An antibody Fv against a mycobacterial acyl carrier protein

A glutamate on one of the target's helices, with a second glutamate on one side and an arginine on the other, lay beneath the antibody's loops in our starting model. That target was acyl carrier protein from Mycobacteriaceae. Every structure, and every gain, loss or tie described here, was a computational estimate rather than a measurement.

The target sequence: MPSSPSTVSTTLLSILRDDLNIDLTRVTPDARLVDDVGLDSVAFAVGMVAIEERLGVALSEEELLTCDTVGELEAAIAAKYRDE

The starting Fv: VH: QVQLQQSDAELVKPGASVKISCKASGYTFTEFLMHWAKQKPEQGLEWIGYILPENGSTKYNEKFKGKATLTADKSSSTAYMQLNSLTSEDSAVYFCKRGAITHWGQGTTLTVSS VL: DIQMTQSPASLSVSVGETVTITCRASENIKKYLAWYQQKQGKSPQLLVYAASILEDGVPSRFSGSGSGTQYSLKINSLQSEDFGSYYCQHHEKGKITFGGGTRLEIK

Predicted starting complex, target first:
Amino acid sequence: MPSSPSTVSTTLLSILRDDLNIDLTRVTPDARLVDDVGLDSVAFAVGMVAIEERLGVALSEEELLTCDTVGELEAAIAAKYRDE
Amino acid sequence: QVQLQQSDAELVKPGASVKISCKASGYTFTEFLMHWAKQKPEQGLEWIGYILPENGSTKYNEKFKGKATLTADKSSSTAYMQLNSLTSEDSAVYFCKRGAITHWGQGTTLTVSS
Amino acid sequence: DIQMTQSPASLSVSVGETVTITCRASENIKKYLAWYQQKQGKSPQLLVYAASILEDGVPSRFSGSGSGTQYSLKINSLQSEDFGSYYCQHHEKGKITFGGGTRLEIK
Repeated sequence: MPSSPSTVSTTLLSILRDDLNIDLTRVTPDARLVDDVGLDSVAFAVGMVAIEERLGVALSEEELLTCDTVGELEAAIAAKYRDE
Repeated sequence: QVQLQQSDAELVKPGASVKISCKASGYTFTEFLMHWAKQKPEQGLEWIGYILPENGSTKYNEKFKGKATLTADKSSSTAYMQLNSLTSEDSAVYFCKRGAITHWGQGTTLTVSS
Repeated sequence: DIQMTQSPASLSVSVGETVTITCRASENIKKYLAWYQQKQGKSPQLLVYAASILEDGVPSRFSGSGSGTQYSLKINSLQSEDFGSYYCQHHEKGKITFGGGTRLEIK
């Protein structure tokens, strides 16, 4: 059985699909945010605002730059969400 | 299409309590933080706190701890703010807002008068 | 706690002029800054978020810029409907901090 998706995971996927119009069939934990998913700086800014609107957490530009993959971004967001 | 409809203006006496409502429509109520802010005519905007309707989790500006209590009713998509032990310093317009940035309610004017 | 210092507190200008309003933060706020316009008796309306991203429907004569501790809202070729109050807002980890506001009046 697949594990239950977390609130962070569900929210991130919803934003990618609905706010950023990303085809989720390409979105795996190992997918690279820039090279595979195709996020540019505007899409990152839109996504981070949406994350704060929903979860009350935010990543800085510096923190985002240390994330290469979808899994790393999700983990960074989850760490901040739990600290709240 | 997102709408936040706040309850009507209140005129109350010092020492009383009041409960201001904010009914949300046009989006999934449980998926966004609901914030509250205070605005006095000559003092700009102050953040009061938020509630996450999904689980009732709250965070308050230290200045408003003990003054404000935030709750939410998922079944009616309505957020509430109760203000206790009212004084003339509590006279203001109070806004609900969805999320940190977007959508504000129309405001509820509270007048505390002897 | 982060302090937001907004200037000027008020400004009297004519239609057609260019206006710049600034916000200084007490520490690096990493472009987590929004600008609002508020007309008398109305709720605030979002103009700019993430320091420089213009909200849909906002006229292009509005622009935001800045990084670190210094941020600005610029209004080119001021229109009569632009008069009112303006606020900057920092947001981080669900916490919101507002600047003191700028009242923009017709000269």

Residues were numbered sequentially along each chain, without an antibody numbering scheme. Our glutamate was target E53, between E52 and R54. Heavy-chain F32, L33 and T102 contacted it, while heavy-chain E31 paired with R54 and light-chain H91 hydrogen-bonded to E52. This design was the first running best, and each round was built on and compared with the running best of the moment.

We began with heavy-chain I101Y and light-chain H91K, and the interface was predicted to bind far worse. I101 had rested against target V49, and H91 against E52. The variant could not be placed reliably, so we saw no new contacts and could not apportion the loss.

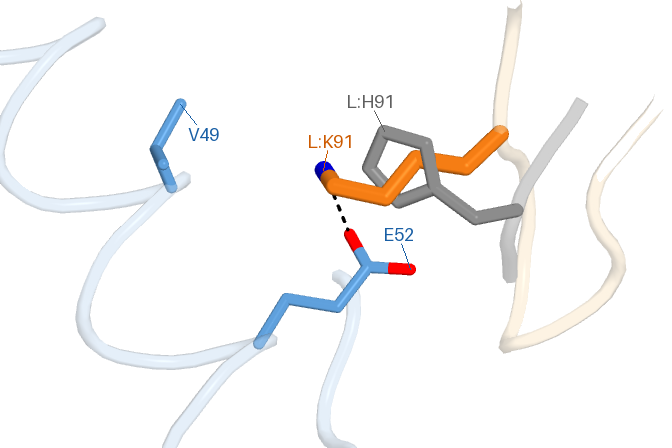
Light-chain H91K is shown near target V49 and E52, with the old side chain gray, the new one orange and target residues blue. These views use one predicted model apiece and draw its polar contacts as dashes; the text counts only contacts that most of the models share.

With heavy-chain K59Y and T102K, predicted binding got much worse. K59 had formed a salt bridge with target E84, and T102 a hydrogen bond with E53. No dependable model emerged, though tyrosine could not have kept that charge pair, and lysine may have been too long for threonine's place.

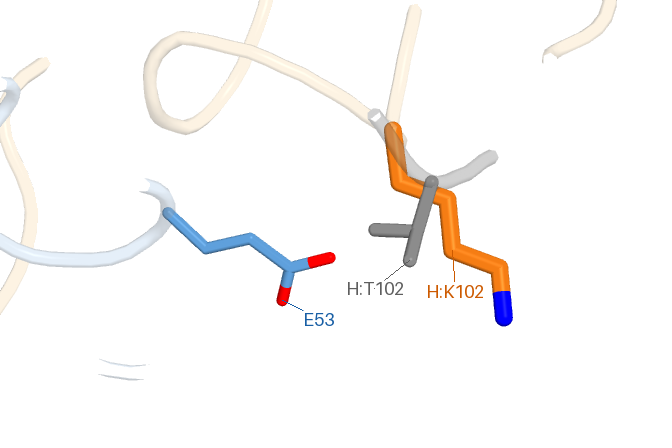
Heavy-chain T102K is shown with target E53.

For heavy-chain Y50S and N55D, computed affinity was higher, and both substitutions were carried forward. Y50 had only grazed target E84, and S50 made no lasting contact. D55 hydrogen-bonded to target T7, where asparagine had held nothing steadily. The antibody also shifted: heavy-chain L33 moved its backbone hydrogen bond from target E53 to R54, heavy-chain E31 reached S14, and contacts with V49 were lost. The gain may have come from that repositioning, and belonged to the pair.

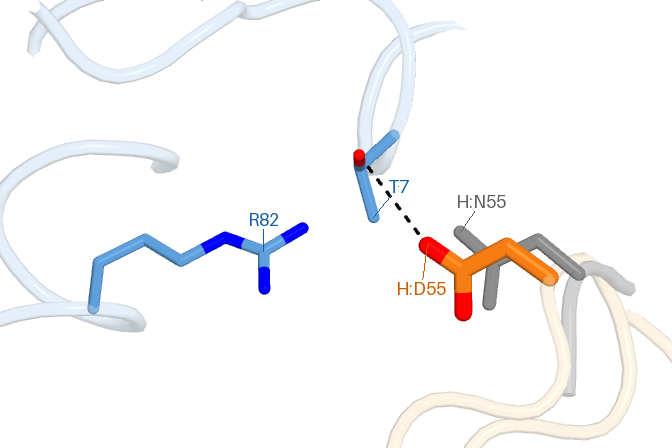
Heavy-chain N55D is shown near target T7 and R82, with the old binder laid onto the new pose.

Heavy-chain E31D and A100P were expected to leave the antibody far less able to bind. E31 had reached target S14 and R54, and A100 had shared a backbone hydrogen bond with E53. No convincing complex formed in the model. Aspartate has a shorter reach, and proline restricts the backbone and lacks an amide hydrogen, so either could have been responsible.

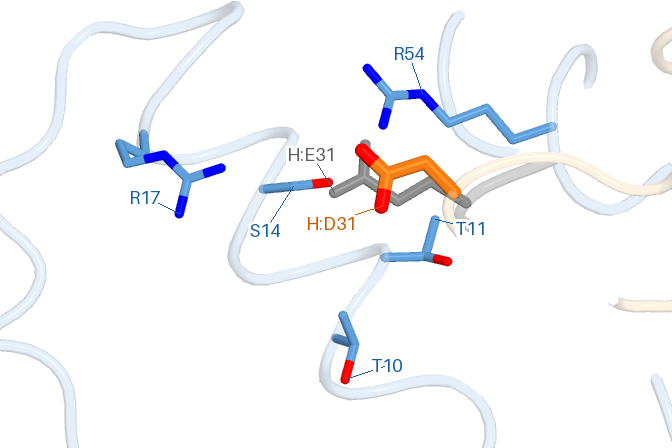
Heavy-chain E31D is shown near target T10, T11, S14, R17 and R54, with the variant laid onto the earlier pose.

For the variant with heavy-chain F32D and light-chain Y32H, the interface was predicted to bind much worse. The phenylalanine had lain against target E53 and R54, and the tyrosine against E52 and A58. The new arrangement was uncertain, but exchanging a ring for a negative charge beside E53 was a plausible liability.

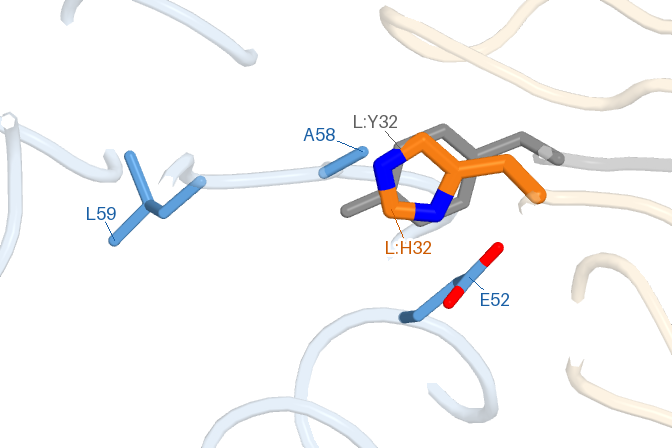
Light-chain Y32H is shown with target E52, A58 and L59.

When it came to heavy-chain I101F, modelled binding got better, and this became the running best. Isoleucine had offered only a backbone hydrogen bond to target E53. Phenylalanine kept it and settled against E52 and E53, while neighboring heavy-chain A100 and T102 also closed onto E53. Glutamate has nonpolar carbons beneath its charged tip, and the broad ring probably covered them better.

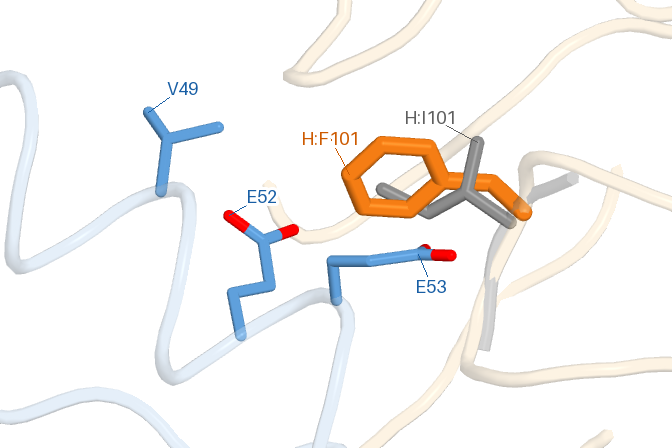
Heavy-chain I101F is shown with target V49, E52 and E53.

With heavy-chain F32Y, computed affinity was similar, and the running best stood. Tyrosine preserved the ring's contact with target E53 and R54 and added a hydrogen bond to R54. Such a bond may merely replace one made to water.

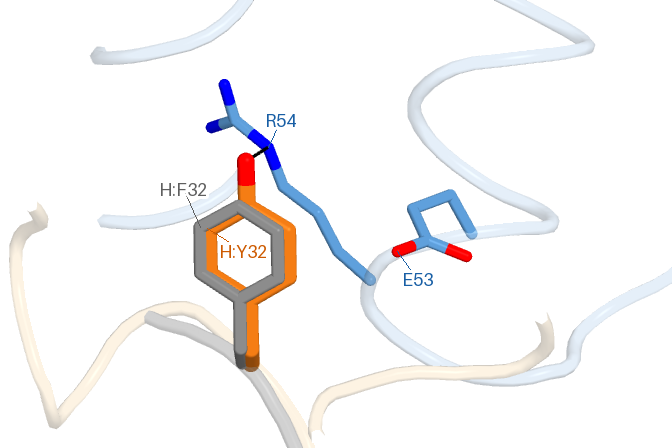
Heavy-chain F32Y is shown with target E53 and R54.

The next round combined heavy-chain R98Y with light-chain Y32F, K93R and G94S, and was expected to leave the antibody far less able to bind. Heavy-chain position 98 lost its salt bridge to target E53. On the light chain, F32 lost tyrosine's hydrogen bond to the target L59 backbone, and R93 kept the salt bridge to D83 but approached the like-charged K80. S94 gained a hydrogen bond to the target L55 backbone, while heavy-chain L33 and K59 came away from Y81. No single cause could be isolated.

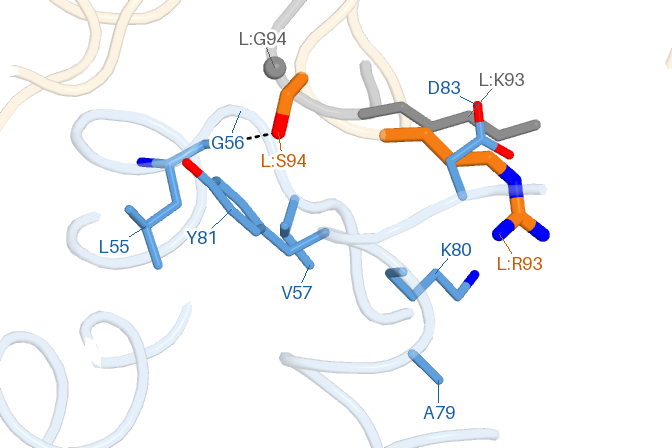
Light-chain K93R and G94S are shown near target L55, G56, K80, Y81 and D83.

For heavy-chain F32L alone, the interface was predicted to bind far worse. Phenylalanine had covered target E53 and R54, whereas the leucine variant found no trustworthy placement. Since tyrosine had been tolerated, this spot seemed to need a flat aromatic ring, as often stacks against arginine, and hydrophobicity alone was apparently insufficient.

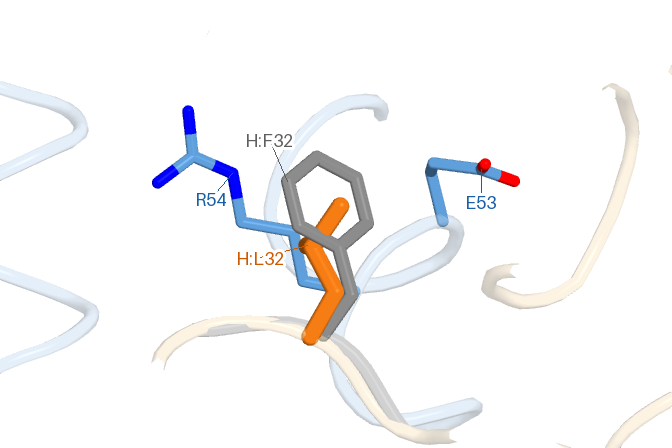
Heavy-chain F32L is shown with target E53 and R54, with the variant laid onto the earlier pose.

With heavy-chain E31R, L33V, L52M and S57T, predicted binding got much worse. E31 had paired with target R54, the leucines had touched L55 along with Y81 or T7, and S57 had brushed Y81. The complex could not be modelled reliably. Reversing the charge beside R54 was a suspect, but an untested one.

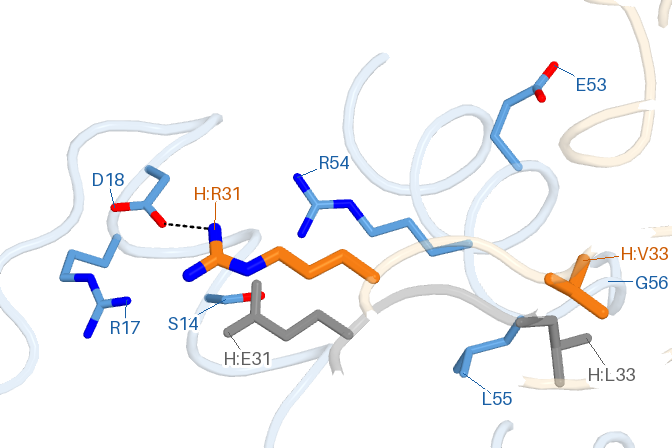
Heavy-chain E31R and L33V are shown near target S14, R17, D18, R54 and L55.

For heavy-chain S57R and R98F, computed affinity was far lower. Serine had scarcely met target Y81, while R98 had paired with E53. Again no settled placement emerged. Phenylalanine could not supply that charge pair, although the bulky new arginine might also have interfered.

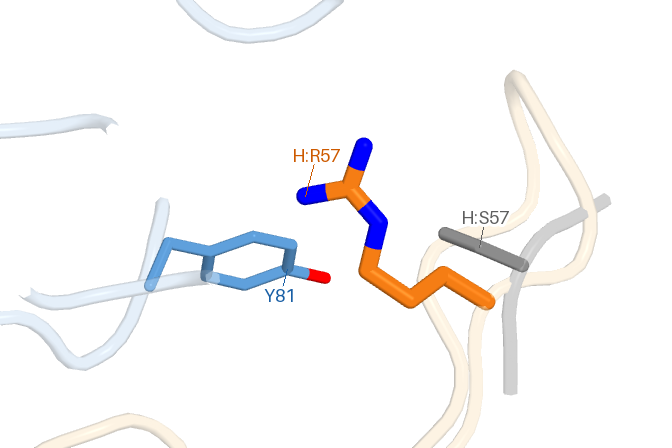
Heavy-chain S57R is shown with target Y81.

Heavy-chain L33I and light-chain Y32E were expected to leave the antibody better able to bind, and both were kept. Isoleucine retained the backbone hydrogen bond to target R54 and the contact with L55, and leaned on R54 instead of Y81. The light-chain glutamate touched only target A58, giving up E52 and L59. A snugger fit at R54 may have helped, but the contacts did not clearly explain the gain.

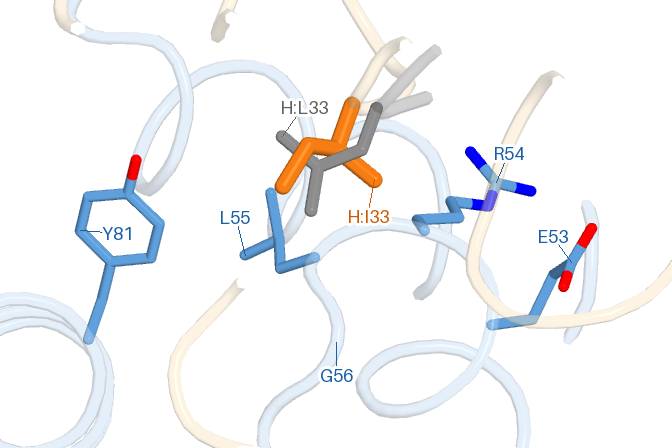
Heavy-chain L33I is shown with target E53, R54, L55, G56 and Y81.

For heavy-chain I33L, A100P, F101I and T102A, the interface was predicted to bind far worse. Positions 100 to 102 had all gripped target E53, and the variant yielded no credible complex. It undid two earlier substitutions, removed a hydroxyl and introduced proline again, so disruption around E53 was a reasonable guess.

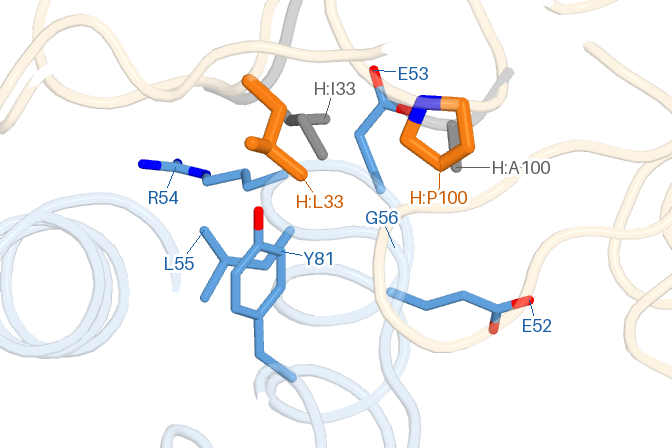
Heavy-chain I33L and A100P are shown near target E52, E53, R54 and L55, with the variant laid onto the earlier pose.

When we came to heavy-chain I33L, L52N and D55N with light-chain K93N, modelled binding got worse. Heavy-chain L33 swung back toward target Y81, N52 only skimmed T7 and Y81 where leucine had sat firmly, and position 55 stayed marginal. Light-chain N93 kept its backbone bond to target G56 but lost the salt bridge and packing with D83. These losses probably added up.

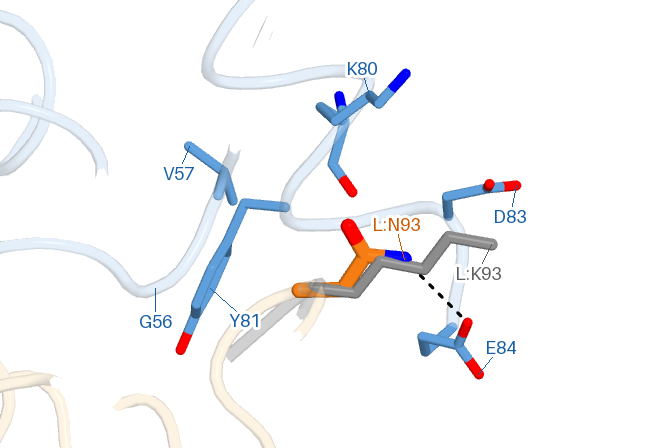
Light-chain K93N is shown near target G56, K80, D83 and E84.

For heavy-chain L52I and R98K, computed affinity was much lower. Isoleucine held target Y81 but lost T7, and heavy-chain E31 lost its backbone hydrogen bond to T11. Lysine kept the salt bridge to E53. Side-chain shape may have mattered, but these modest changes hardly accounted for so large a drop.

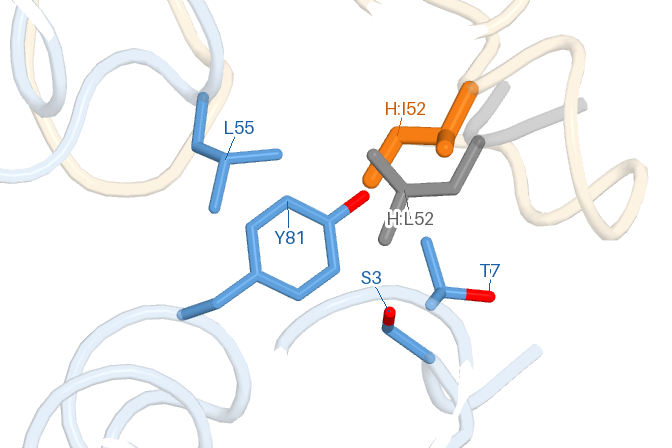
Heavy-chain L52I is shown with target S3, T7, L55 and Y81.

Heavy-chain F101Y and light-chain G94D were expected to leave the antibody less able to bind. Tyrosine added contact with target V49 and a hydrogen bond to E52, but aspartate lost glycine's backbone bond to G56 and sat near the acidic D83. The antibody shifted, and the heavy chain let go of target T11 and S14 and loosened at T7. The added contacts apparently did not compensate.

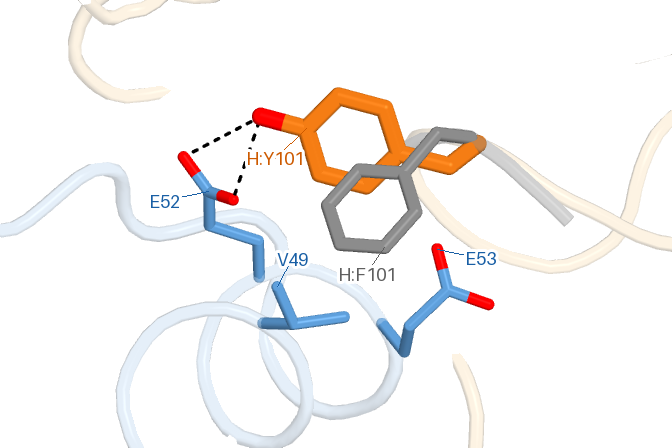
Heavy-chain F101Y is shown with target V49, E52 and E53, with the old binder laid onto the new pose.

For heavy-chain F32Y, S57E and T102S with light-chain E55K, the interface was predicted to bind better, and all were kept. Heavy-chain Y32 covered target E53 as well as R54, and heavy-chain E54 gained contact with P5. Yet E57 still only brushed target Y81, light-chain K55 made no lasting contact, and S102 and R98 of the heavy chain lost their bonds to E53. The contacts left the gain largely unexplained, and F32Y alone had earlier been neutral.

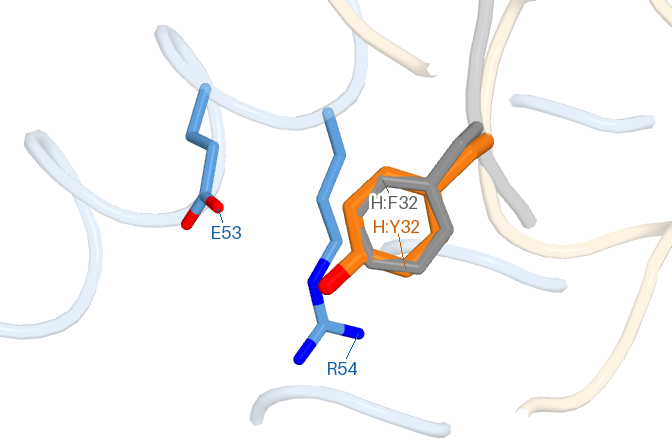
Heavy-chain F32Y is shown with target E53 and R54.

That design was the overall best, with a confidently modelled interface and far better predicted binding than the start. It carried heavy-chain F32Y, L33I, Y50S, N55D, S57E, I101F and T102S, and light-chain Y32E and E55K.

Its sequence: VH: QVQLQQSDAELVKPGASVKISCKASGYTFTEYIMHWAKQKPEQGLEWIGSILPEDGETKYNEKFKGKATLTADKSSSTAYMQLNSLTSEDSAVYFCKRGAFSHWGQGTTLTVSS VL: DIQMTQSPASLSVSVGETVTITCRASENIKKELAWYQQKQGKSPQLLVYAASILKDGVPSRFSGSGSGTQYSLKINSLQSEDFGSYYCQHHEKGKITFGGGTRLEIK

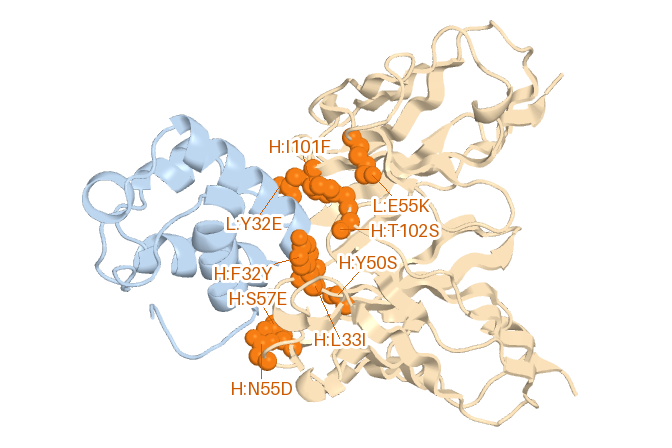
The whole final complex is shown with the target pale blue, the binder pale orange and side chains that differ from the start as orange spheres.

So what did this target want? The predictions favored covering target E52, E53 and R54 with aromatic rings: phenylalanine at heavy-chain 101, and phenylalanine or tyrosine at heavy-chain 32. These were the clearest lessons, because single substitutions tested them. Backbone hydrogen bonds secured the same stretch, from heavy-chain A100 to target E53, heavy-chain I33 to R54, and light-chain K93 to G56.

Around that center, the favored design kept heavy-chain E31 paired with target R17, a leucine at heavy-chain 52 against T7 and Y81, heavy-chain E54 along P5 to T7, light-chain H91 on E52, and light-chain K93 against D83. The predictions argued against leucine at heavy-chain 32 and, less directly because substitutions came together, against proline at heavy-chain 100 or replacing heavy-chain E31, L52 and R98 or light-chain G94. Throughout, they seemed to reward close fit over simply adding hydrogen bonds.